The target is the immunity protein Imm1 from Actinomycetes, or possibly one domain of it.

Target sequence: MTRRLYGACTMSELVLVWDSNFVEIENQLPTFADVVERISLLDGVGSTLVTLYRGQAHFACGGSAKTGLVVYATFDSAVFWQLVSSRESTAGETTVVAGGQTGAYSANHVVDLVAATSAATAFFKAGILATDQAWEKQ

Starting minibinder sequence: MKNKKLFSLQVPSGKTLELTLEEMEEVLDYIENGVSSEIIKLFPEEDLAYLKRRSGIYKYFYIVVKNKQ

Computed backbone of the complex, before any changes:
């Protein structure tokens, strides 16, 4: 891998994108704290999606930090890996607004902020699915 | 099965786009391959640009919904 490591010429492969009332905002030099902050501010109304791009891969988290989040990652934009909740399964669906889309998700695919943040850590730091969490291929 | 609306997308024009599975496929085909269809021609340019920028999540929505059918 060849990389240029200069101030203004240094290219971060990480780009953080989030929404605020249909205005998409980018941070081209995100810290992990920036990622956690944006995920924690998801409210299912004005801010409903946080996306972290790492080259051709991306991690996405949508919904409300208080009522439920859906999380996926993809490395090729063809295969999508859904984060699965570690809680005991209950039958049913939860309504989540993610990226402006109102959707019904299995309760097994709706996670809390701690689980979403743990998944974001692995993707941010290493570009992988967190190996201590369960993922379902969609 | 009927042409049931399965997607409810909020877009910058202030509309909520109610799409069937087939209509969502047409949106994805436009976003990914540039294929224009009658439904695409009805969208304001600002909505199309927004959808293109978010192509990954719309493909994810499609797959999740399709897997339930």
């Amino acid at each position: 891998m060849t990389r240029r490591l200069y101030g203004a010429c240094t290219m971060s492969e990480l780009v953080l994108v989030w929404d605020s009332n249909f205005v998409e905002i980018e941070n081209q030099l995100p810290t992990f704290a920036d990622v956690v902050e944006r995920i924690s501010l998801l409210d299912g109304v004005g801010s409903t999606l946080v996306t972290l791009y790492r080259g051709q891969a991306h991690f996405a988290c949508g919904g409300s930090a208080k009522t439920g989040l859906v999380v996926y990652a993809t490395f090729d934009s063809a295969v999508f890996w859904q984060l699965v909740s570690s809680r005991e399964s209950t039958a049913g669906e939860t309504t989540v607004v993610a990226g402006g889309q109102t959707g019904a998700y299995s309760a097994n695919h709706v996670v809390d902020l701690v689980a979403a943040t743990s998944a974001a850590t692995a993707f941010f730091k290493a570009g992988i699915l967190a190996t201590d969490q369960a993922w379902e291929k969609q | 099965m009927k042409n049931k609306k399965l997607f409810s997308l909020q877009v910058p024009s202030g509309k909520t786009l109610e799409l069937t599975l087939e209509e969502m496929e047409e949106v994805l085909d436009y976003i990914e391959n540039g294929v224009s269809s009658e439904i695409i021609k009805l969208f304001p340019e600002e909505d199309l640009a927004y959808l293109k920028r978010r192509s990954g999540i719309y493909k994810y929505f499609y797959i999740v919904v399709k897997n339930k059918q």

Every structure and outcome here comes from computer prediction, and none from laboratory measurement.

## Trial 1

What does F7V/Q10E/Y60F/V64G do to the starting design, the first incumbent? In the binder's first strand, Phe7 grazes target Gln101, while Gln10 lies against target Phe22 and pairs backbones with Gly100. In the third helix, Tyr60 rests on target Tyr72 and Phe80 and hydrogen-bonds to Gln82, and Val64 meets target Gln138.

Prediction: Predicted affinity is about the same, and the incumbent stays. Glu10 keeps the backbone pairing, Phe60 keeps the aromatic contacts without the Gln82 bond, and Val7 and Gly64 only brush the target. The main contacts survive, which may explain the tolerance.

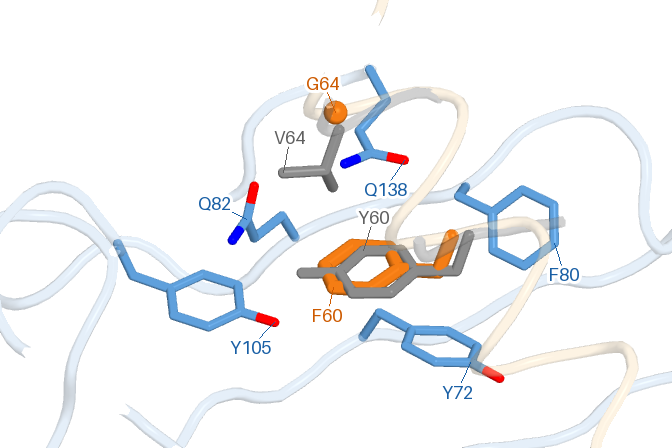
Y60F/V64G near target Tyr72, Phe80, Gln82 and Gln138, with old side chains gray, new ones orange and target residues blue. In every panel, a dashed line is a polar contact in that particular model; some don't hold up in repeat predictions, and the text doesn't count them.

## Trial 2

How does Y58L fare, given that binder Tyr58, in the third helix, only skims target Gly99?

Prediction: There is no appreciable change in predicted affinity, so the substitution is dropped. Leu58 settles against target Gln101, but that contact seems worth no more than the ring it replaces.

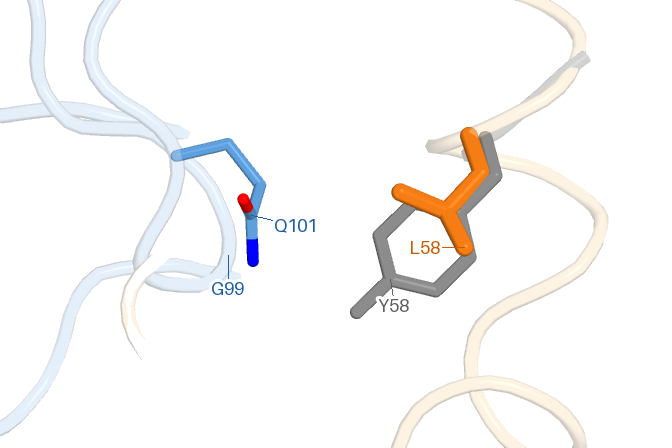
Y58L beside target Gly99 and Gln101.

## Trial 3

What follows from S8Q/L9I/R54S/G56W? Binder Ser8 pairs backbones with target Thr102, and Leu9 leans on target Gln101. In the helix, Arg54 touches target Leu49 and forms a salt bridge with Glu24, while Gly56 sits lightly by target His58, Tyr72 and Phe80.

Prediction: The variant is a poorer predicted binder and is set aside. Gln8 and Ile9 preserve the strand contacts, and Trp56 reaches target Tyr53, His58 and Ser77. Ser54 loses the salt bridge, a plausible cost, though no substitution is tested alone here.

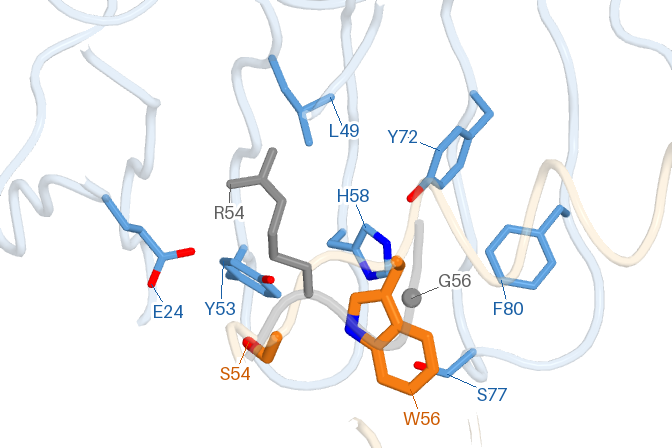
G56W/R54S among target Glu24, Leu49, Tyr53, His58 and Ser77.

## Trial 4

Binder Phe61, in the third helix, lies against target Ala98 and Gln101. What happens with F61L?

Prediction: Predicted affinity falls, and Phe61 stays. Leu61 touches target Gln101 and Tyr105 but leaves Ala98. A broad, flat ring probably covers this stretch of strand better than a smaller, branched side chain.

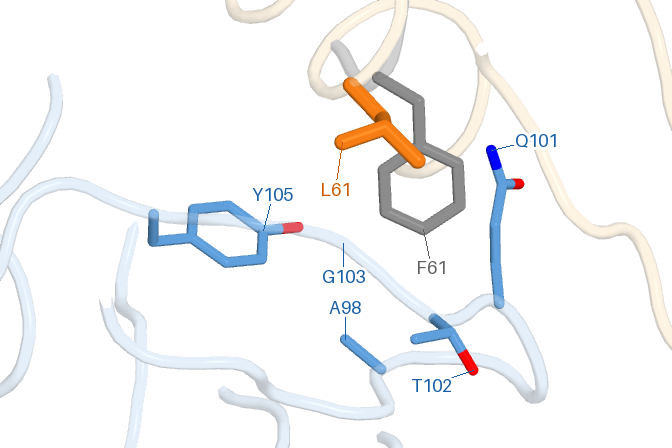
F61L with target Ala98, Gln101 and Tyr105.

## Trial 5

What is the effect of K59F? Binder Lys59 runs along target Phe80 and hydrogen-bonds to the backbone of Ser77, both in a loop.

Prediction: The substitution is expected to hurt and is discarded. Phe59 still meets target Phe80 but cannot make the hydrogen bond, and binder Asn67 and Lys68 also lose polar contacts. This loop may suit a flexible chain with a polar tip better than a rigid ring.

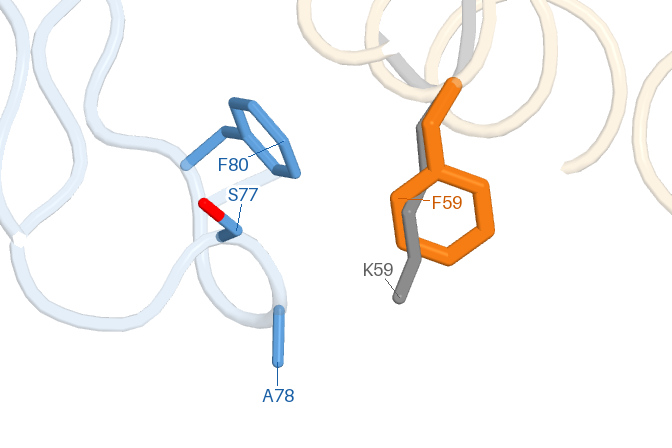
K59F next to target Ser77, Ala78 and Phe80.

## Trial 6

How does P12L/R53W/K59R/F61L compare? Binder Pro12, in a loop, brushes target Phe22, and Arg53 forms salt bridges with target Glu24 and Glu26. Lys59 contacts target Ser77 and Phe80, and Phe61 covers target Ala98 and Gln101.

Prediction: This is expected to be a weaker binder, so the incumbent holds. Leu12 rests on target Phe22 and Trp53 spreads over target Val17, Asp19, Glu24 and Leu49. However, position 53's salt bridges, the Ser77 bond and the strand pairing all disappear. Added nonpolar contact apparently fails to compensate, and F61L is already unfavorable alone.

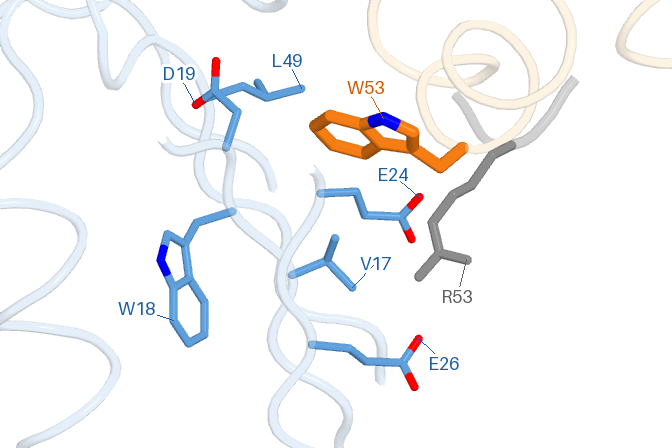
R53W near target Val17, Asp19, Glu24, Glu26 and Leu49.

## Trial 7

What comes of L9I/Q10H/R53K/F61P? Binder Leu9 and Gln10 lie along target Gln101, Gly100 and Phe22. Arg53 pairs with target Glu24 and Glu26, and Phe61 sits on target Ala98 and Gln101.

Prediction: Predicted affinity falls sharply, and nothing is kept. His10 adds a hydrogen bond to target Thr102, but Ile9 and Lys53 make only glancing contact and Pro61 makes no lasting one. Proline lacks the backbone NH a helix needs, so it is a likely contributor, particularly as binder Asn67 and Lys68 lose their bonds farther along.

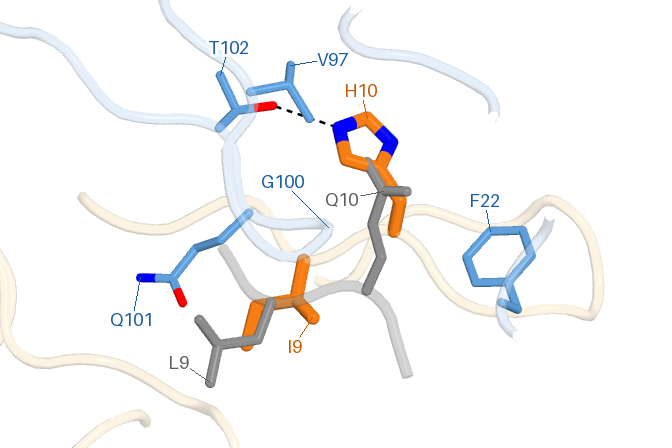
Q10H/L9I beside target Phe22, Gly100, Gln101 and Thr102.

## Trial 8

Where does F7Y/R53Q/V64A/K68R lead? Binder Phe7 grazes target Gln101, Arg53 bridges to target Glu24 and Glu26, and Val64 touches target Gln138. Lys68 forms a salt bridge with target Glu93 and bonds to the backbone of Ala104.

Prediction: The result is a much poorer predicted binder, and it is dropped. Gln53 touches target Glu24 without a salt bridge, while Tyr7, Ala64 and Arg68 hardly reach the target. Removing a positive charge from the acidic patch may matter, but the combination leaves the cause open.

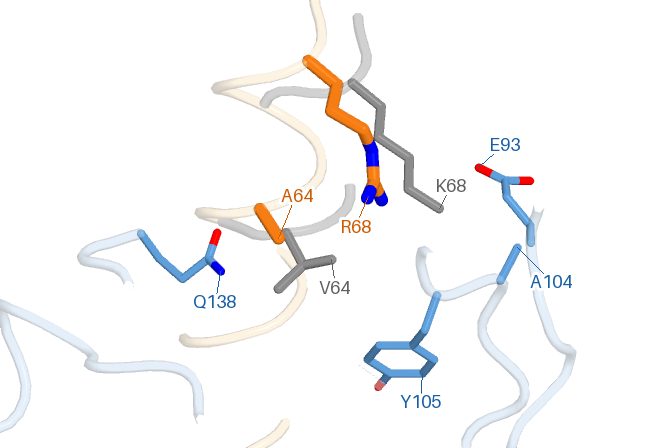
K68R/V64A with target Glu93, Ala104 and Gln138.

## Trial 9

What about Q10L/R54Y/I57P/F61P? Binder Gln10 meets target Phe22 and Gly100, and Arg54 pairs with target Glu24. Ile57 rests on target Leu49 and bonds through its backbone to Tyr72, while Phe61 covers target Ala98 and Gln101.

Prediction: The variant is expected to be a far weaker binder, and the incumbent remains. No reliable arrangement of the complex emerges, so new contacts cannot be described. Prolines a turn apart could disrupt the helix, and tyrosine cannot replace arginine's charge.

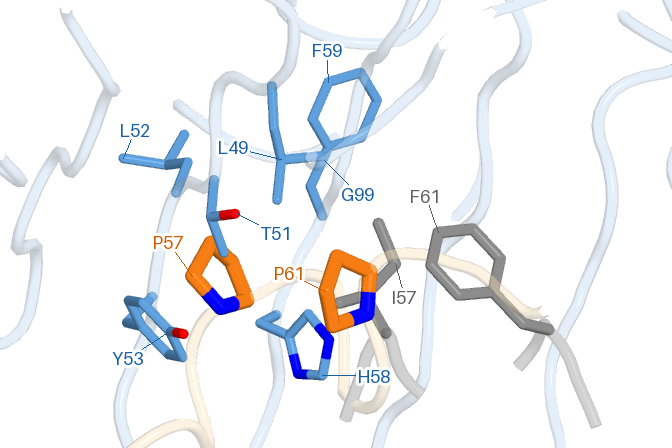
I57P/F61P laid onto the incumbent's pose, near target Leu49, Tyr53, His58 and Gly99.

## Trial 10

Binder Leu9, in the first strand, leans on target Gln101. What does L9N do?

Prediction: Predicted affinity rises, and this variant becomes the incumbent. Asn9 lies against target Gly100 and Gln101 and hydrogen-bonds to the Gly100 backbone. Binder Gly56 also gains a backbone bond to target Tyr72. A small amide probably suits this polar strand edge better than a purely nonpolar side chain.

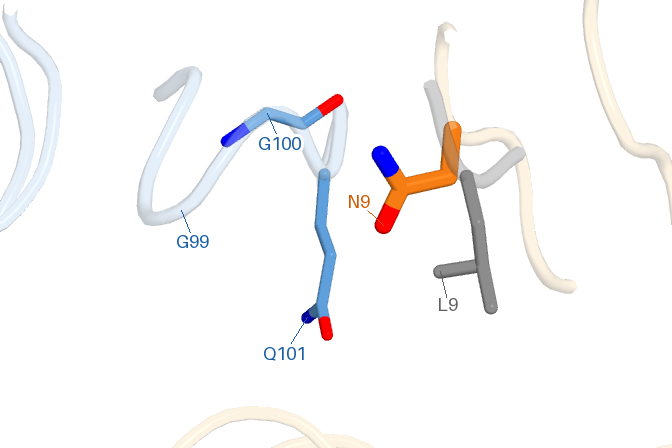
L9N alongside target Gly99, Gly100 and Gln101.

## Trial 11

How does K68R fare alone? Binder Lys68, near the chain's end, links to target Glu93 and the Ala104 backbone.

Prediction: The variant is an equally good predicted binder, and Lys68 stays. Arg68 reproduces both interactions, as its similar charge and reach would suggest. This substitution alone therefore seems unlikely to explain trial 8.

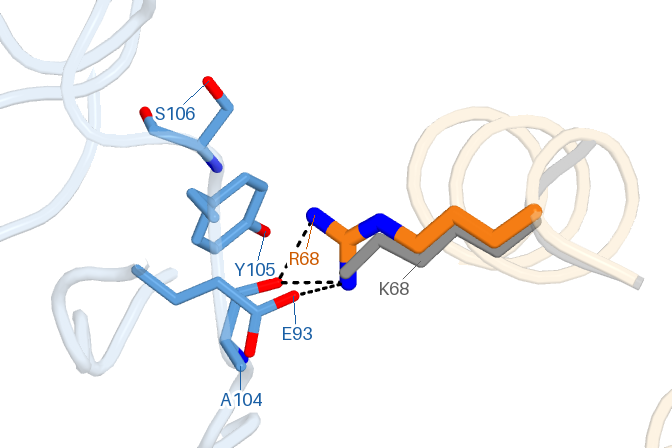
K68R near target Glu93, Ala104 and Tyr105.

## Trial 12

What happens with K4E, which reverses the charge of binder Lys4, a loop residue with no persistent target contact?

Prediction: The substitution is expected to help, and it joins L9N in the incumbent. Glu4 also stays clear of the target. Elsewhere, binder Asn9 shifts its hydrogen bond to target Gln101, and Tyr58 bonds to the backbone of target Gly99. The contacts offer no direct explanation for the gain.

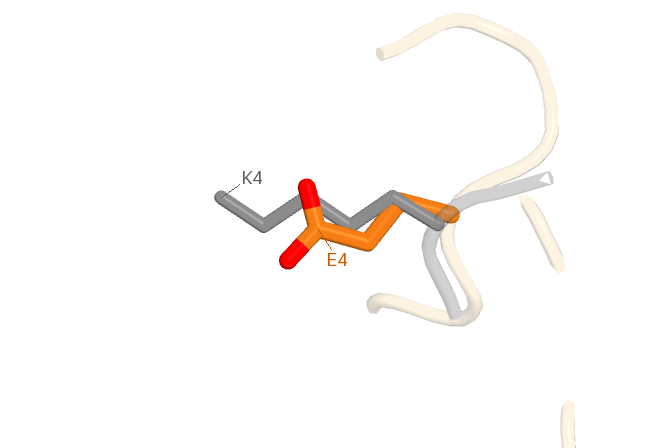
K4E, with no target residue close enough to be drawn.

## Trial 13

What does Q10H/Y58Q/Y60F/F61Y bring? Binder Gln10 meets target Phe22 and Gly100, and Tyr58 contacts target Gly99 and Gln101. Tyr60 sits among target Tyr72, Phe80 and Tyr105, bonding to Gln82, while Phe61 covers target Gln101, Gly103 and Tyr105.

Prediction: This is a better predicted binder, and all four substitutions enter the incumbent. His10 hydrogen-bonds to target Thr102, Gln58 to target Gln101, and Tyr61 to the backbone of target Ala104. Phe60 gives up the Gln82 bond but stays against Tyr72 and Phe80. Adding polar partners while retaining the rings at 60 and 61 may explain the gain, though no single substitution can be credited.

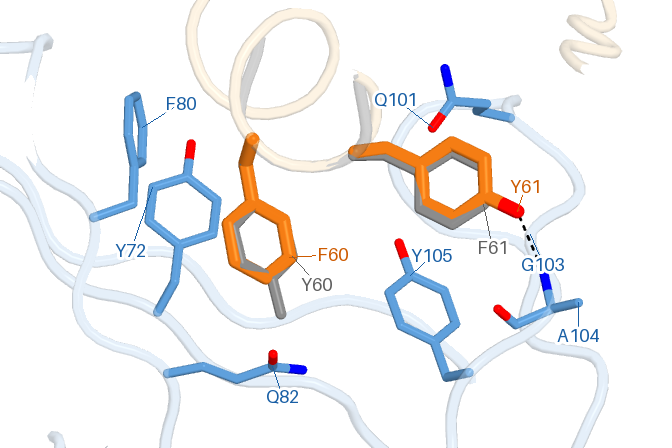
Y60F/F61Y with target Tyr72, Phe80, Gln82, Ala104 and Tyr105.

## Trial 14

What is the outcome of H10A/P12F/K59S/N67L? Binder His10 engages target Phe22, Gly100 and Thr102, and Pro12 also rests on Phe22. Lys59 contacts target Ser77 and Phe80, and Asn67 hydrogen-bonds to target Gln138.

Prediction: Predicted affinity drops steeply, so the incumbent is unchanged. The binder's placement is too uncertain to assign contacts. Removing or shortening polar side chains in both strand and helix may take away too much support at once.

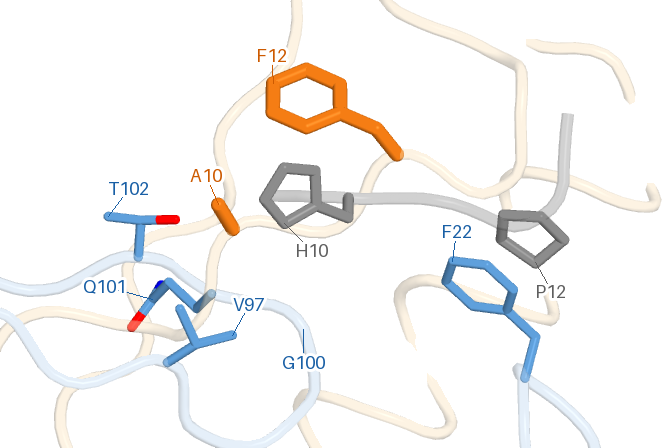
H10A/P12F laid onto the incumbent's pose, near target Phe22, Gly100 and Thr102.

## Trial 15

Binder Ile63, in the third helix, nestles against target Phe80 and Gln138. How does I63L compare?

Prediction: Predicted affinity holds steady, and Ile63 is retained. Leu63 touches the same residues, suggesting that either nonpolar shape fits. Binder Lys59 loses its bond to target Ser77 without evident cost, so that bond alone may not explain trial 5.

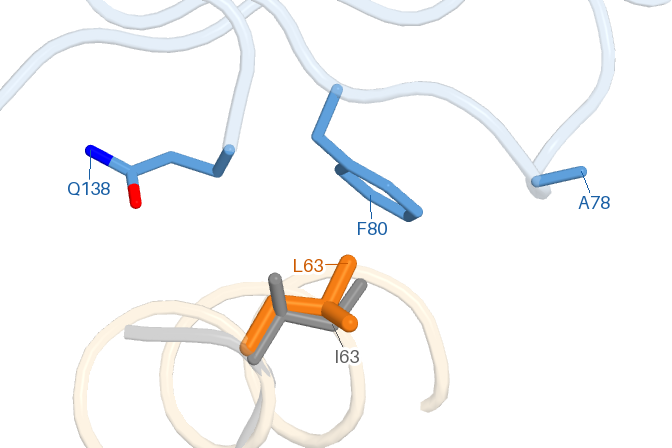
I63L beside target Ala78, Phe80 and Gln138.

## Trial 16

What does R54Q do, with binder Arg54 now forming salt bridges to target Asp19 and Glu24?

Prediction: The variant is expected to be a much weaker binder, and Arg54 stays. Gln54 merely skims target Glu24, Leu49 and Gly99. Shorter and uncharged, it loses the salt bridges, the likely reason for the fall. This agrees with the serine and tyrosine variants of trials 3 and 9.

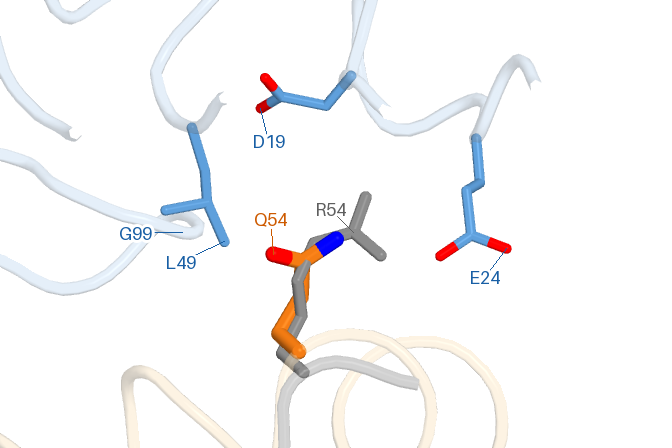
R54Q among target Asp19, Glu24, Leu49 and Gly99.

## Trial 17

What follows from K68I, given binder Lys68's salt bridge to target Glu93 and hydrogen bond to the Ala104 backbone?

Prediction: The substitution is expected neither to help nor to hurt appreciably, and it is not adopted. Ile68 has no stable contact with the target. Interactions at this end of the helix seem to add little, perhaps because they are exposed to water.

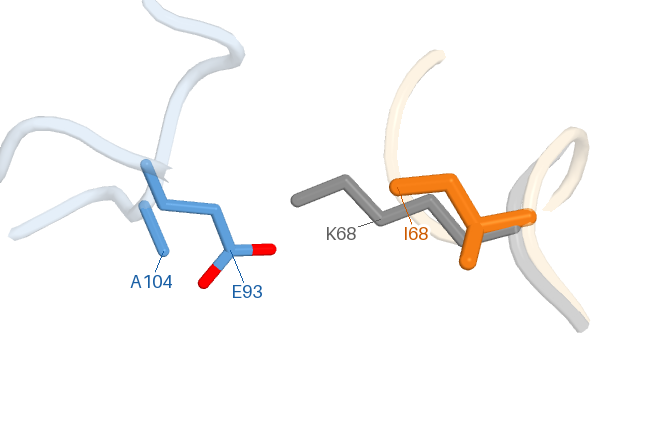
K68I near target Glu93 and Ala104.

## What the target wants

The best design carries K4E/L9N/Q10H/Y58Q/Y60F/F61Y. It is a far better predicted binder than the start, with a confidently modelled interface.

Final sequence: MKNEKLFSNHVPSGKTLELTLEEMEEVLDYIENGVSSEIIKLFPEEDLAYLKRRSGIQKFYYIVVKNKQ

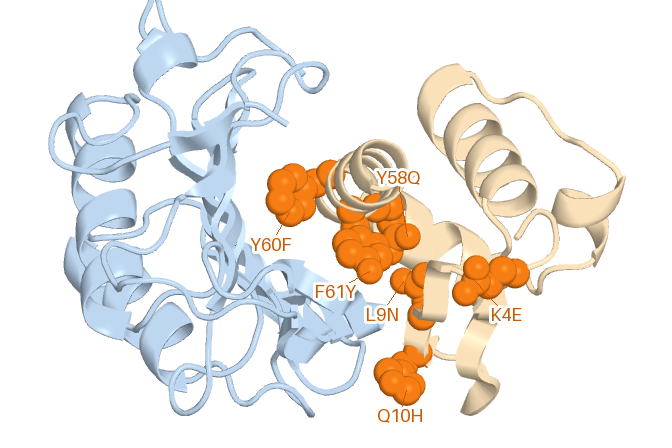
The final complex, with the target pale blue, the binder pale orange and side chains that differ from the start as orange spheres.

The predictions favor a binder strand whose positions 8 and 10 pair backbones with target Thr102 and Gly100. A small polar asparagine suits position 9, and histidine at 10 belongs to the best combination. Glutamate at 4 is favored for reasons the contacts leave unclear.

In the binder's helix, the clearest preference is for Arg54, facing target Asp19 and Glu24. Arg53 also looks worth keeping, although it is only replaced alongside other substitutions. Nonpolar Ile57 sits by target Leu49, while target Phe80 is met by lysine at 59, an aromatic ring at 60, and isoleucine or leucine at 63. Position 61 favors a ring, with tyrosine also reaching the target's Ala104 backbone. Positions 58 and 68 are more forgiving.

The predictions argue against removing the charge at 54, placing phenylalanine at 59 or leucine at 61, putting proline within this helix, and stripping several polar contacts together.